# Reading an antibody interface with YcgZ

An arginine projects from a helix of YcgZ, a two-component-system connector protein from Pantoea, placing a positive charge beside a patch of hydrophobic side chains. Our binder, an antibody Fv, faces this mixed surface.

Target sequence: MDKVSAEEQARIRQSTEFELLGEMVKDILCSDKILNRKALCIALLSRLDKCTDASEKMHYENLFNLLLGRAEAA

Starting Fv: VH: EVQLVQSGAEVKKPGASVKVSCKASGYTFTSAIMHWVRQAPGQGLEWIGGIITDINVPFYRRKFQGRVTMTADTSTSTVYMELSSLRSEDTAVYYCARELVFEPPALRYWGQGTLVTVSS VL: DVQVTQSPSSLSASVGDRVTITCRSSQSVLDYNGRYNLSWYLHKPGKAPQLLIYEASTRASGVPDRFSGSGSGTDFTLTISSLQPEDFATYYCQQYWVTTYTFGQGTKVEIK

Co-folded model of the target and the binder:
């Protein structure tokens, strides 16, 4: 029971996360800015600054890590 | 070995600006967030802000917004923090610190600190 | 902003004592994986801070096992099981909330 609930919650979180990423990309494409990792990071930081919802902040944190997708040198 | 070396102590008058540097050696400059933390005499540690070094994108504590500028120069593996409109309460030791990306947020590597004194 | 409050502000102890420092956050901050982004640092005058514990309970490399961290929700604890002479210092908890890093006010551990 808890396993099924956890899987469904993960699917909902991923779907919301992609929607937020899509909105950020759309905003950049509708502006004079070039779509690149820097533009996405600036947009993400702006959204984080305005965000008050904890679950939404978690999505932005995950997107933040994705955009910083460089591994630490071993 | 990871090492963060900061510029030397500064003495400034009120209203001036100070620019402190932090040079990383080894393989520390890629995929990192460099932070600045200060400690005024008799006070605790205070976070000022950070910078995503490979894309040169800073973020600041709201208290310092408008007075602080952080930049990164990847060609020299150096970050800079400039604090303007200095007041006596800005007297502090300023530390740079490195956060590893893709790990829990923790300030694992620290510079030696830079004393900035603001006096009339 | 997340507020982080340490207790006590200072304490006096003898070598060999068990020391407990608490850290309370104004709200729970769980990361994406359900982990608490809370760290503990040791700071001595004239030296840079030193990371002791991250992720609430994981000791950093090279940190003696007399240091342990625990807690959940909003309440976190650093325990030093048997205080050593080199442990007299100021201890800070630090909480991460996305792009905001908040230090507690510090706990000074002094020799009795």
């Amino acid at each position: 029971m808890d396993k099924v609930s956890a899987e469904e919650q993960a699917r909902i979180r991923q779907s919301t996360e992609f929607e937020l990423l899509g909105e950020m990309v759309k905003d950049i494409l509708c502006s004079d800015k070039i779509l690149n990792r820097k533009a996405l990071c600036i947009a993400l930081l702006s959204r984080l600054d305005k965000c008050t919802d904890a679950s939404e902040k978690m999505h932005y944190e995950n997107l933040f890590n994705l955009l910083l997708g460089r591994a630490e040198a071993a | 070995e990871v090492q963060l070396v900061q510029s030397g102590a500064e003495v400034k008058k009120p209203g001036a600006s100070v620019k402190v540097s932090c040079k990383a050696s080894g393989y520390t400059f890629t995929s990192a967030i460099m932070h600045w933390v200060r400690q005024a005499p008799g006070q605790g540690l205070e976070w000022i802000g950070g910078i995503i070094t490979d894309i040169n994108v800073p973020f600041y504590r709201r208290k310092f917004q408008g007075r602080v500028t952080m930049t990164a120069d990847t060609s020299t593996s150096t970050v800079y923090m400039e604090l303007s409109s200095l007041r006596s309460e800005d007297t502090a030791v300023y530390y740079c610190a490195r956060e590893l990306v893709f790990e829990p947020p923790a300030l694992r590597y620290w510079g030696q600190g830079t004393l900035v004194t603001v006096s009339s | 902003d997340v507020q982080v409050t340490q207790s006590p502000s200072s304490l006096s102890a003898s070598v060999g004592d068990r020391v407990t420092i608490t850290c309370r956050s104004s709200q729970s901050v769980l990361d994406y994986n359900g982990r608490y982004n809370l760290s503990w640092y040791l700071h001595k005058p004239g030296k840079a801070p030193q990371l002791l514990i991250y992720e609430a309970s994981t000791r950093a490399s090279g940190v003696p096992d007399r240091f342990s961290g625990s807690g959940s929700g909003t309440d976190f604890t650093l325990t030093i099981s048997s205080l050593q002479p080199e442990d007299f210092a100021t201890y800070y908890c630090q909480q991460y909330w996305v792009t905001t890093y908040t230090f507690g006010q510090g706990t000074k551990v002094e020799i009795k």

Numbering is sequential along each chain. Binder residues are labelled heavy-chain or light-chain, and their contact partners belong to the target. All structures are computed, and every effect on binding is a prediction rather than a measurement. Each design mutates the baseline, the best Fv so far.

## Design 1

We begin with heavy-chain I33V/D54N and light-chain N37G. The isoleucine rests on target L68, the aspartate forms a salt bridge with R37, and the asparagine has no steady partner. The predicted interface is worse than the baseline's. No reliable pose emerges, so lost charge and packing are only possible causes.

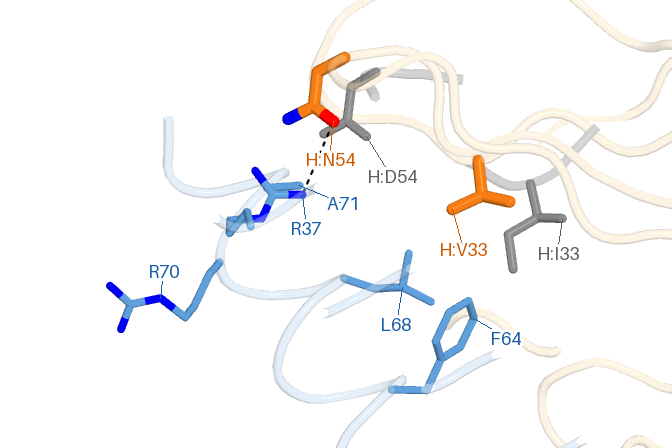
Heavy-chain I33V/D54N near target R37, F64 and L68, with old side chains gray, new ones orange and target residues blue. The close-ups each come from a single predicted structure, whose polar contacts are dashed; the description keeps to bonds found in a majority of the models.

## Design 2

Heavy-chain D54Q/V101Q and light-chain V98W replace the partner of R37 and two valines that graze L68 and L48, respectively. This variant is predicted to bind worse. Its placement is uncertain, though glutamine cannot form a salt bridge and tryptophan may be too bulky.

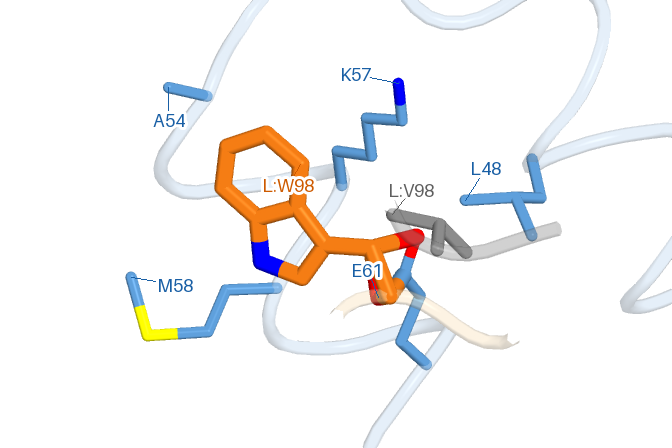
Light-chain V98W near target L48, K57 and E61.

## Design 3

Heavy-chain R98Y/F102N joins light-chain Y32H. The arginine has no steady contact, the phenylalanine lies against G69, and the tyrosine against N62. The computed binding call is about unchanged, so the baseline stays. Histidine hydrogen-bonds to N62 and heavy-chain V101 meets R70, perhaps offsetting looser contact with G69.

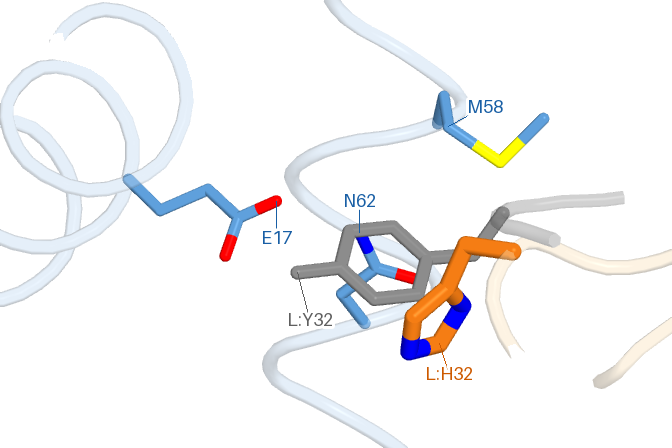
Light-chain Y32H near target E17, M58 and N62.

## Design 4

Heavy-chain I55Y alters a contact with K38 and C41, while light-chain N37K/Y96N changes two unengaged residues. The modelled interface roughly equals the baseline's. The new tyrosine adds R37 packing and a hydrogen bond to the L67 backbone. Losing the R37 salt bridge and the N62 contact may cancel those gains.

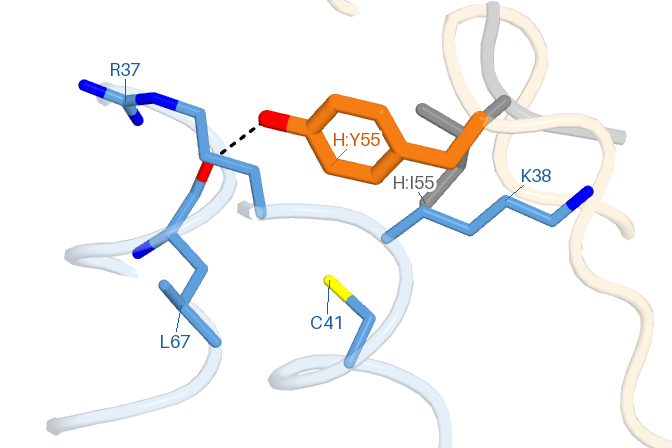
Heavy-chain I55Y near target R37, K38, C41 and L67.

## Design 5

In heavy-chain S31D/V101Q with light-chain W97V, only the original valine reaches the target, brushing L68. We expect about the same binding. Glutamine hydrogen-bonds to R37 and the new valine skims E61, without evident net benefit.

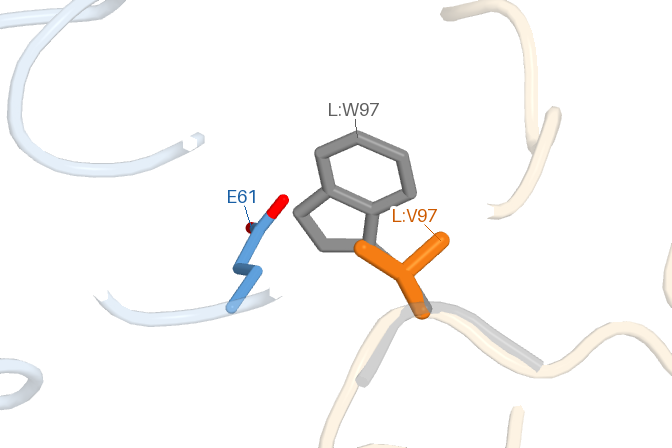
Light-chain W97V near target E61, with the old binder laid onto the new pose.

## Design 6

Heavy-chain V57K/R98K/L100E replaces a valine nestled against K38 and I42, plus two residues without steady contacts. The computed call is greatly weakened binding, with no dependable pose. Lysine beside target K38 could be repelled, although the other mutations might distort CDR-H3.

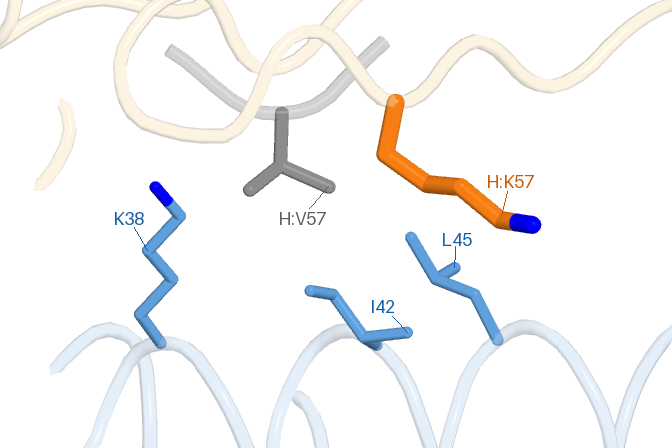
Heavy-chain V57K near target K38, I42 and L45.

## Design 7

Heavy-chain D54Y and light-chain Y96E change the partner of R37 and an unengaged tyrosine. The predicted interface is far worse than the baseline's. Losing the charge pair may contribute, but the pose is too uncertain to tell.

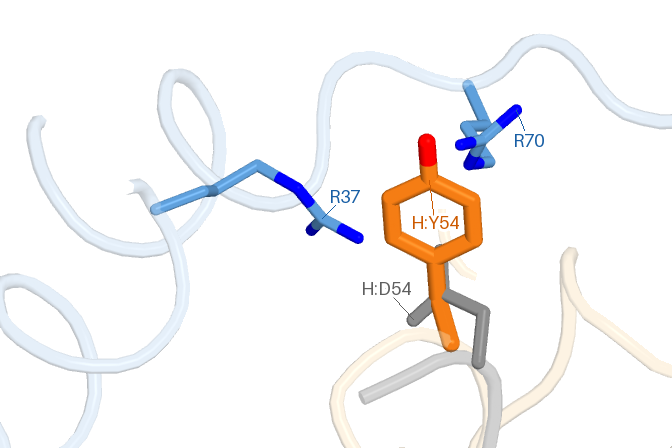
Heavy-chain D54Y near target R37 and R70, with the variant laid onto the earlier pose.

## Design 8

Light-chain N37E/V98L replaces a noncontacting asparagine and the valine grazing L48. This variant is expected to bind worse. Yet leucine packs against K57 and E61, and its backbone hydrogen-bonds to E61. These added contacts do not explain the decline.

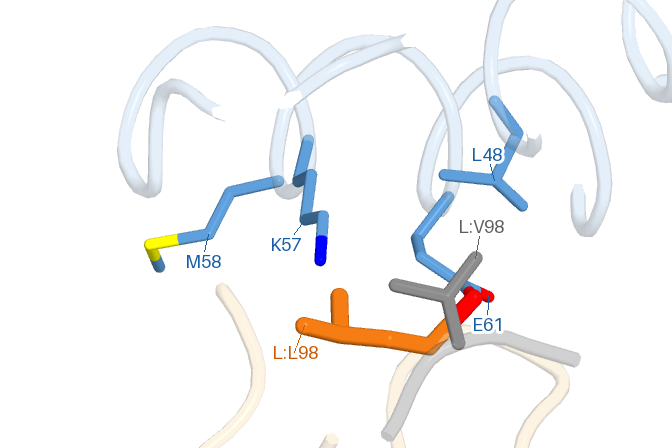
Light-chain V98L near target L48, K57 and E61.

## Design 9

Heavy-chain N56D/P104F changes residues in CDR-H2 and CDR-H3 that lack steady target contacts. The computed call is improved binding, and this becomes the baseline. Neither new residue gains a steady partner, so the effect may be indirect: removing proline could let its loop settle differently.

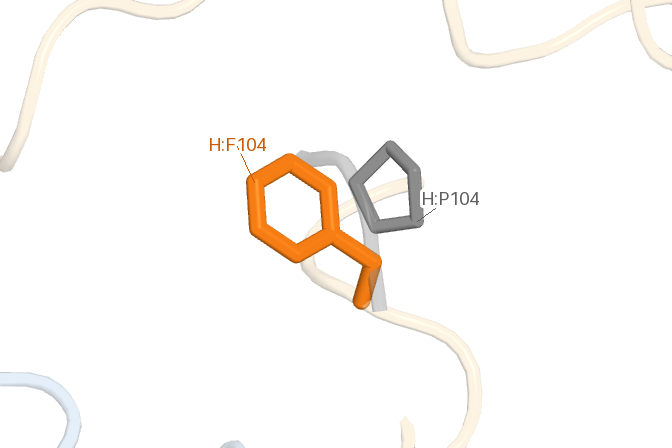
Heavy-chain P104F, with no target residue close enough to draw.

## Design 10

Heavy-chain D54W/P105Q and light-chain Y101K replace the partner of R37, an unengaged proline and a tyrosine brushing R70. The modelled interface is worse than the new baseline's. Tryptophan reaches L68, but apparently cannot make up for the missing salt bridge and the lost contact between heavy-chain I52 and target C41.

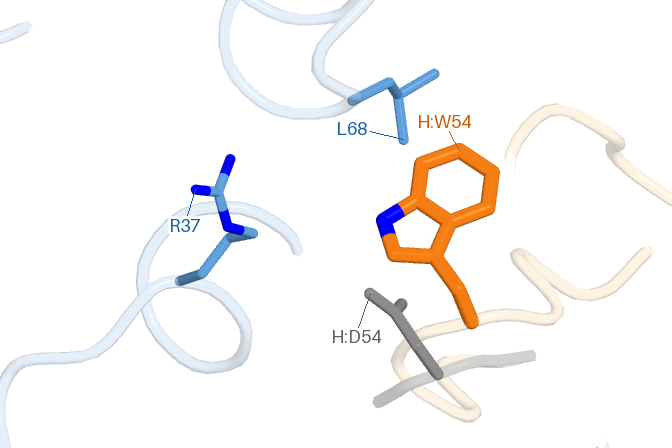
Heavy-chain D54W near target R37 and L68.

## Design 11

Heavy-chain V101Q changes a valine now resting on R70, and light-chain T100P changes a noncontacting threonine. This variant is predicted to bind far worse and cannot be placed reliably. Since design 5 tolerates the glutamine, suspicion falls on proline constraining CDR-L3, though the baselines differ.

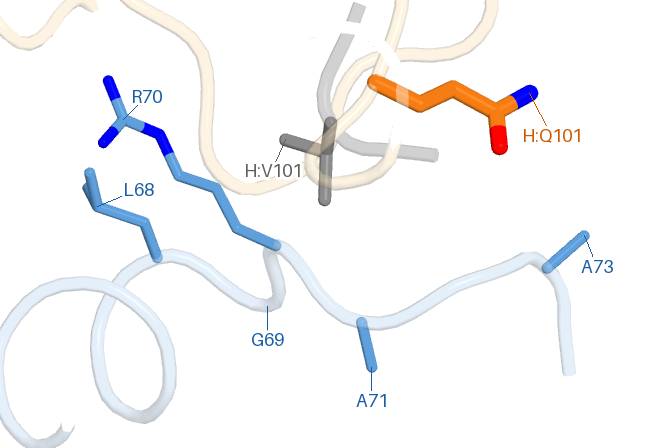
Heavy-chain V101Q near target L68, G69 and R70, with the variant laid onto the earlier pose.

## Design 12

Heavy-chain V101Q/F102K comes with light-chain Y32S. The valine contacts R70, the phenylalanine grazes A71, and the tyrosine lies against R13, M58 and N62. The computed call is improved binding, and all three mutations enter the baseline.

Glutamine hydrogen-bonds to the G69 backbone and serine to N62, while lysine has no steady partner. Polar side chains plausibly suit these polar groups, but no single mutation can take the credit.

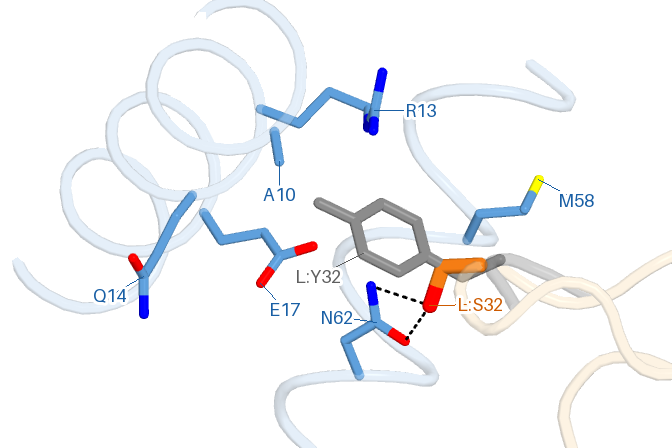
Light-chain Y32S near target R13, M58 and N62.

## Design 13

Heavy-chain D56R/E99R reverses two charges: the aspartate brushes K38, and the glutamate forms a salt bridge with R70. The predicted interface is far worse than the baseline's. Heavy-chain R99 pairs with E72 instead, and the G69 hydrogen bond disappears. Positive charges probably sit poorly so near K38 and R70.

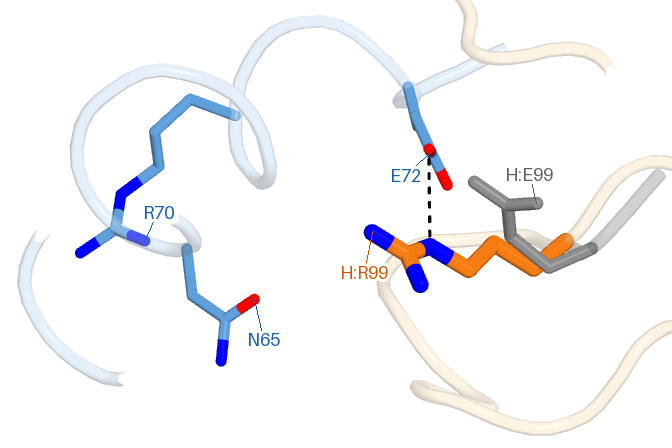
Heavy-chain E99R near target N65, R70 and E72.

## Design 14

Heavy-chain I33T/D54M joins light-chain V98T. The isoleucine covers F64 and L68, the aspartate pairs with R37, and the valine contacts L48, K57 and E61. We expect this variant to bind worse. In a shifted pose, heavy-chain T33 disengages, methionine merely leans on R37, and light-chain T98 keeps only E61. New R70 contacts seem unable to replace the lost packing and charge pair.

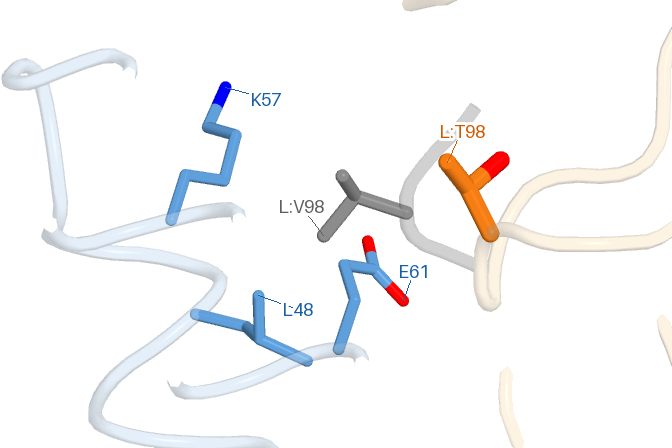
Light-chain V98T near target L48, K57 and E61.

## Design 15

In heavy-chain T53I with light-chain D31N/N37S, only the original aspartate touches the target, lightly, at M58. The computed call is weakened binding. No new side chain makes steady contact, but the pose moves, costing heavy-chain contacts with F64, C41 and G69. These positions may help shape the loops.

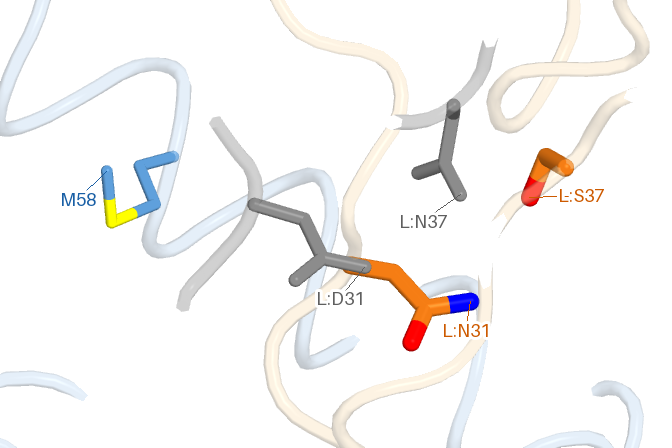
Light-chain D31N/N37S near target M58.

## Design 16

Heavy-chain F104Y/P105I changes a phenylalanine now lying against R70 and its unengaged neighbor. The modelled interface is worse than the baseline's. Tyrosine loses R70, isoleucine only skims it, and the pose shifts, breaking hydrogen bonds to G69 and E61. Either mutation could have reshaped CDR-H3.

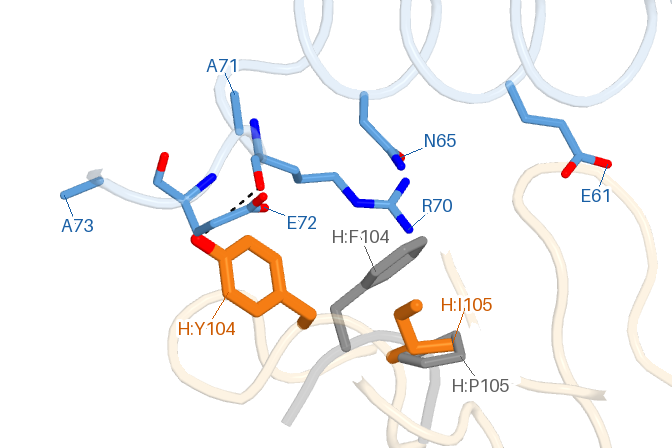
Heavy-chain F104Y/P105I near target E61, N65 and R70.

## Design 17

Heavy-chain I52F/D56Q accompanies light-chain Y96H. The isoleucine contacts C41, F64 and L68, the aspartate brushes K38, and the tyrosine hydrogen-bonds to E61. This variant is predicted to bind far worse. Phenylalanine keeps the same partners, but the pose shifts, heavy-chain I33 loses F64 and L68, and histidine misses E61. Crowding at the hydrophobic patch is one plausible cause.

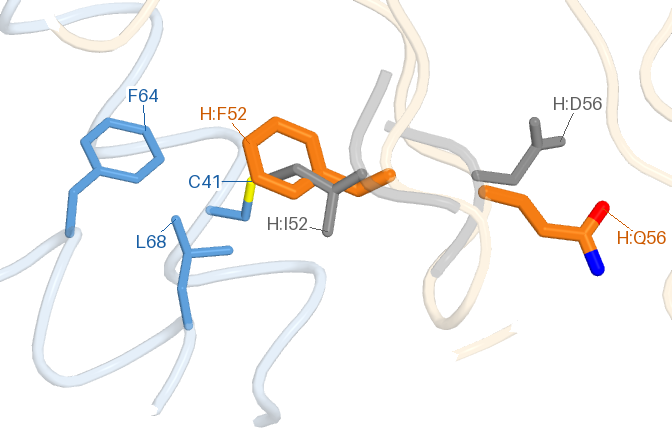
Heavy-chain I52F/D56Q near target C41, F64 and L68.

## What the target wants

The best Fv is design 12, carrying heavy-chain N56D/V101Q/F102K/P104F and light-chain Y32S. It is predicted to bind far better than the start, with moderate confidence in its interface.

Final Fv: VH: EVQLVQSGAEVKKPGASVKVSCKASGYTFTSAIMHWVRQAPGQGLEWIGGIITDIDVPFYRRKFQGRVTMTADTSTSTVYMELSSLRSEDTAVYYCARELQKEFPALRYWGQGTLVTVSS VL: DVQVTQSPSSLSASVGDRVTITCRSSQSVLDSNGRYNLSWYLHKPGKAPQLLIYEASTRASGVPDRFSGSGSGTDFTLTISSLQPEDFATYYCQQYWVTTYTFGQGTKVEIK

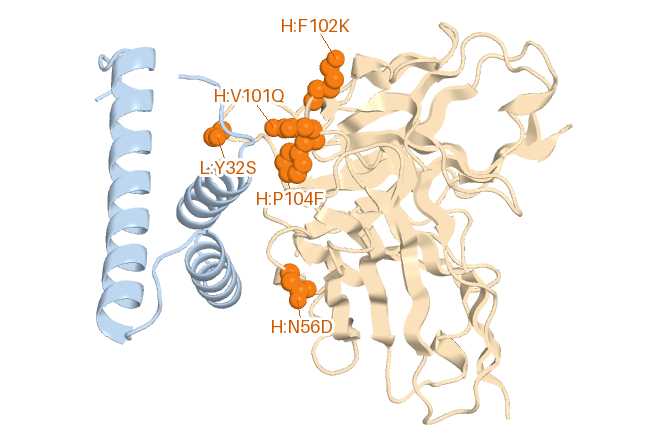
The final complex, with the target pale blue, the binder pale orange and side chains that differ from the start as orange spheres.

The predictions favor a hydrophobic center built largely from modest, branched side chains. Heavy-chain I33 and I52 cover target F64 and L68, while heavy-chain I55, V57 and F59 follow the helix from R37 to L45. Light-chain W97, V98 and T99 extend the packing across target L48, K57 and M58.

Around this center, they favor complementary charges: heavy-chain D54 with target R37, heavy-chain E99 with R70, and heavy-chain R62 with D49. Every design replacing that aspartate fares worse, although each carries other mutations and design 4 loses the bridge without net cost. Hydrogen bonds join heavy-chain Q101 to the G69 backbone, light-chain S32 to N62, and light-chain Y96 to E61, while the ring of heavy-chain F104 rests against R70.

Because the mutations come in groups, the warnings are tentative. The predictions favor avoiding positive charges facing K38 or R70, bulkier or more polar replacements in the hydrophobic center, and loop changes that gain peripheral contacts at the expense of F64 and L68.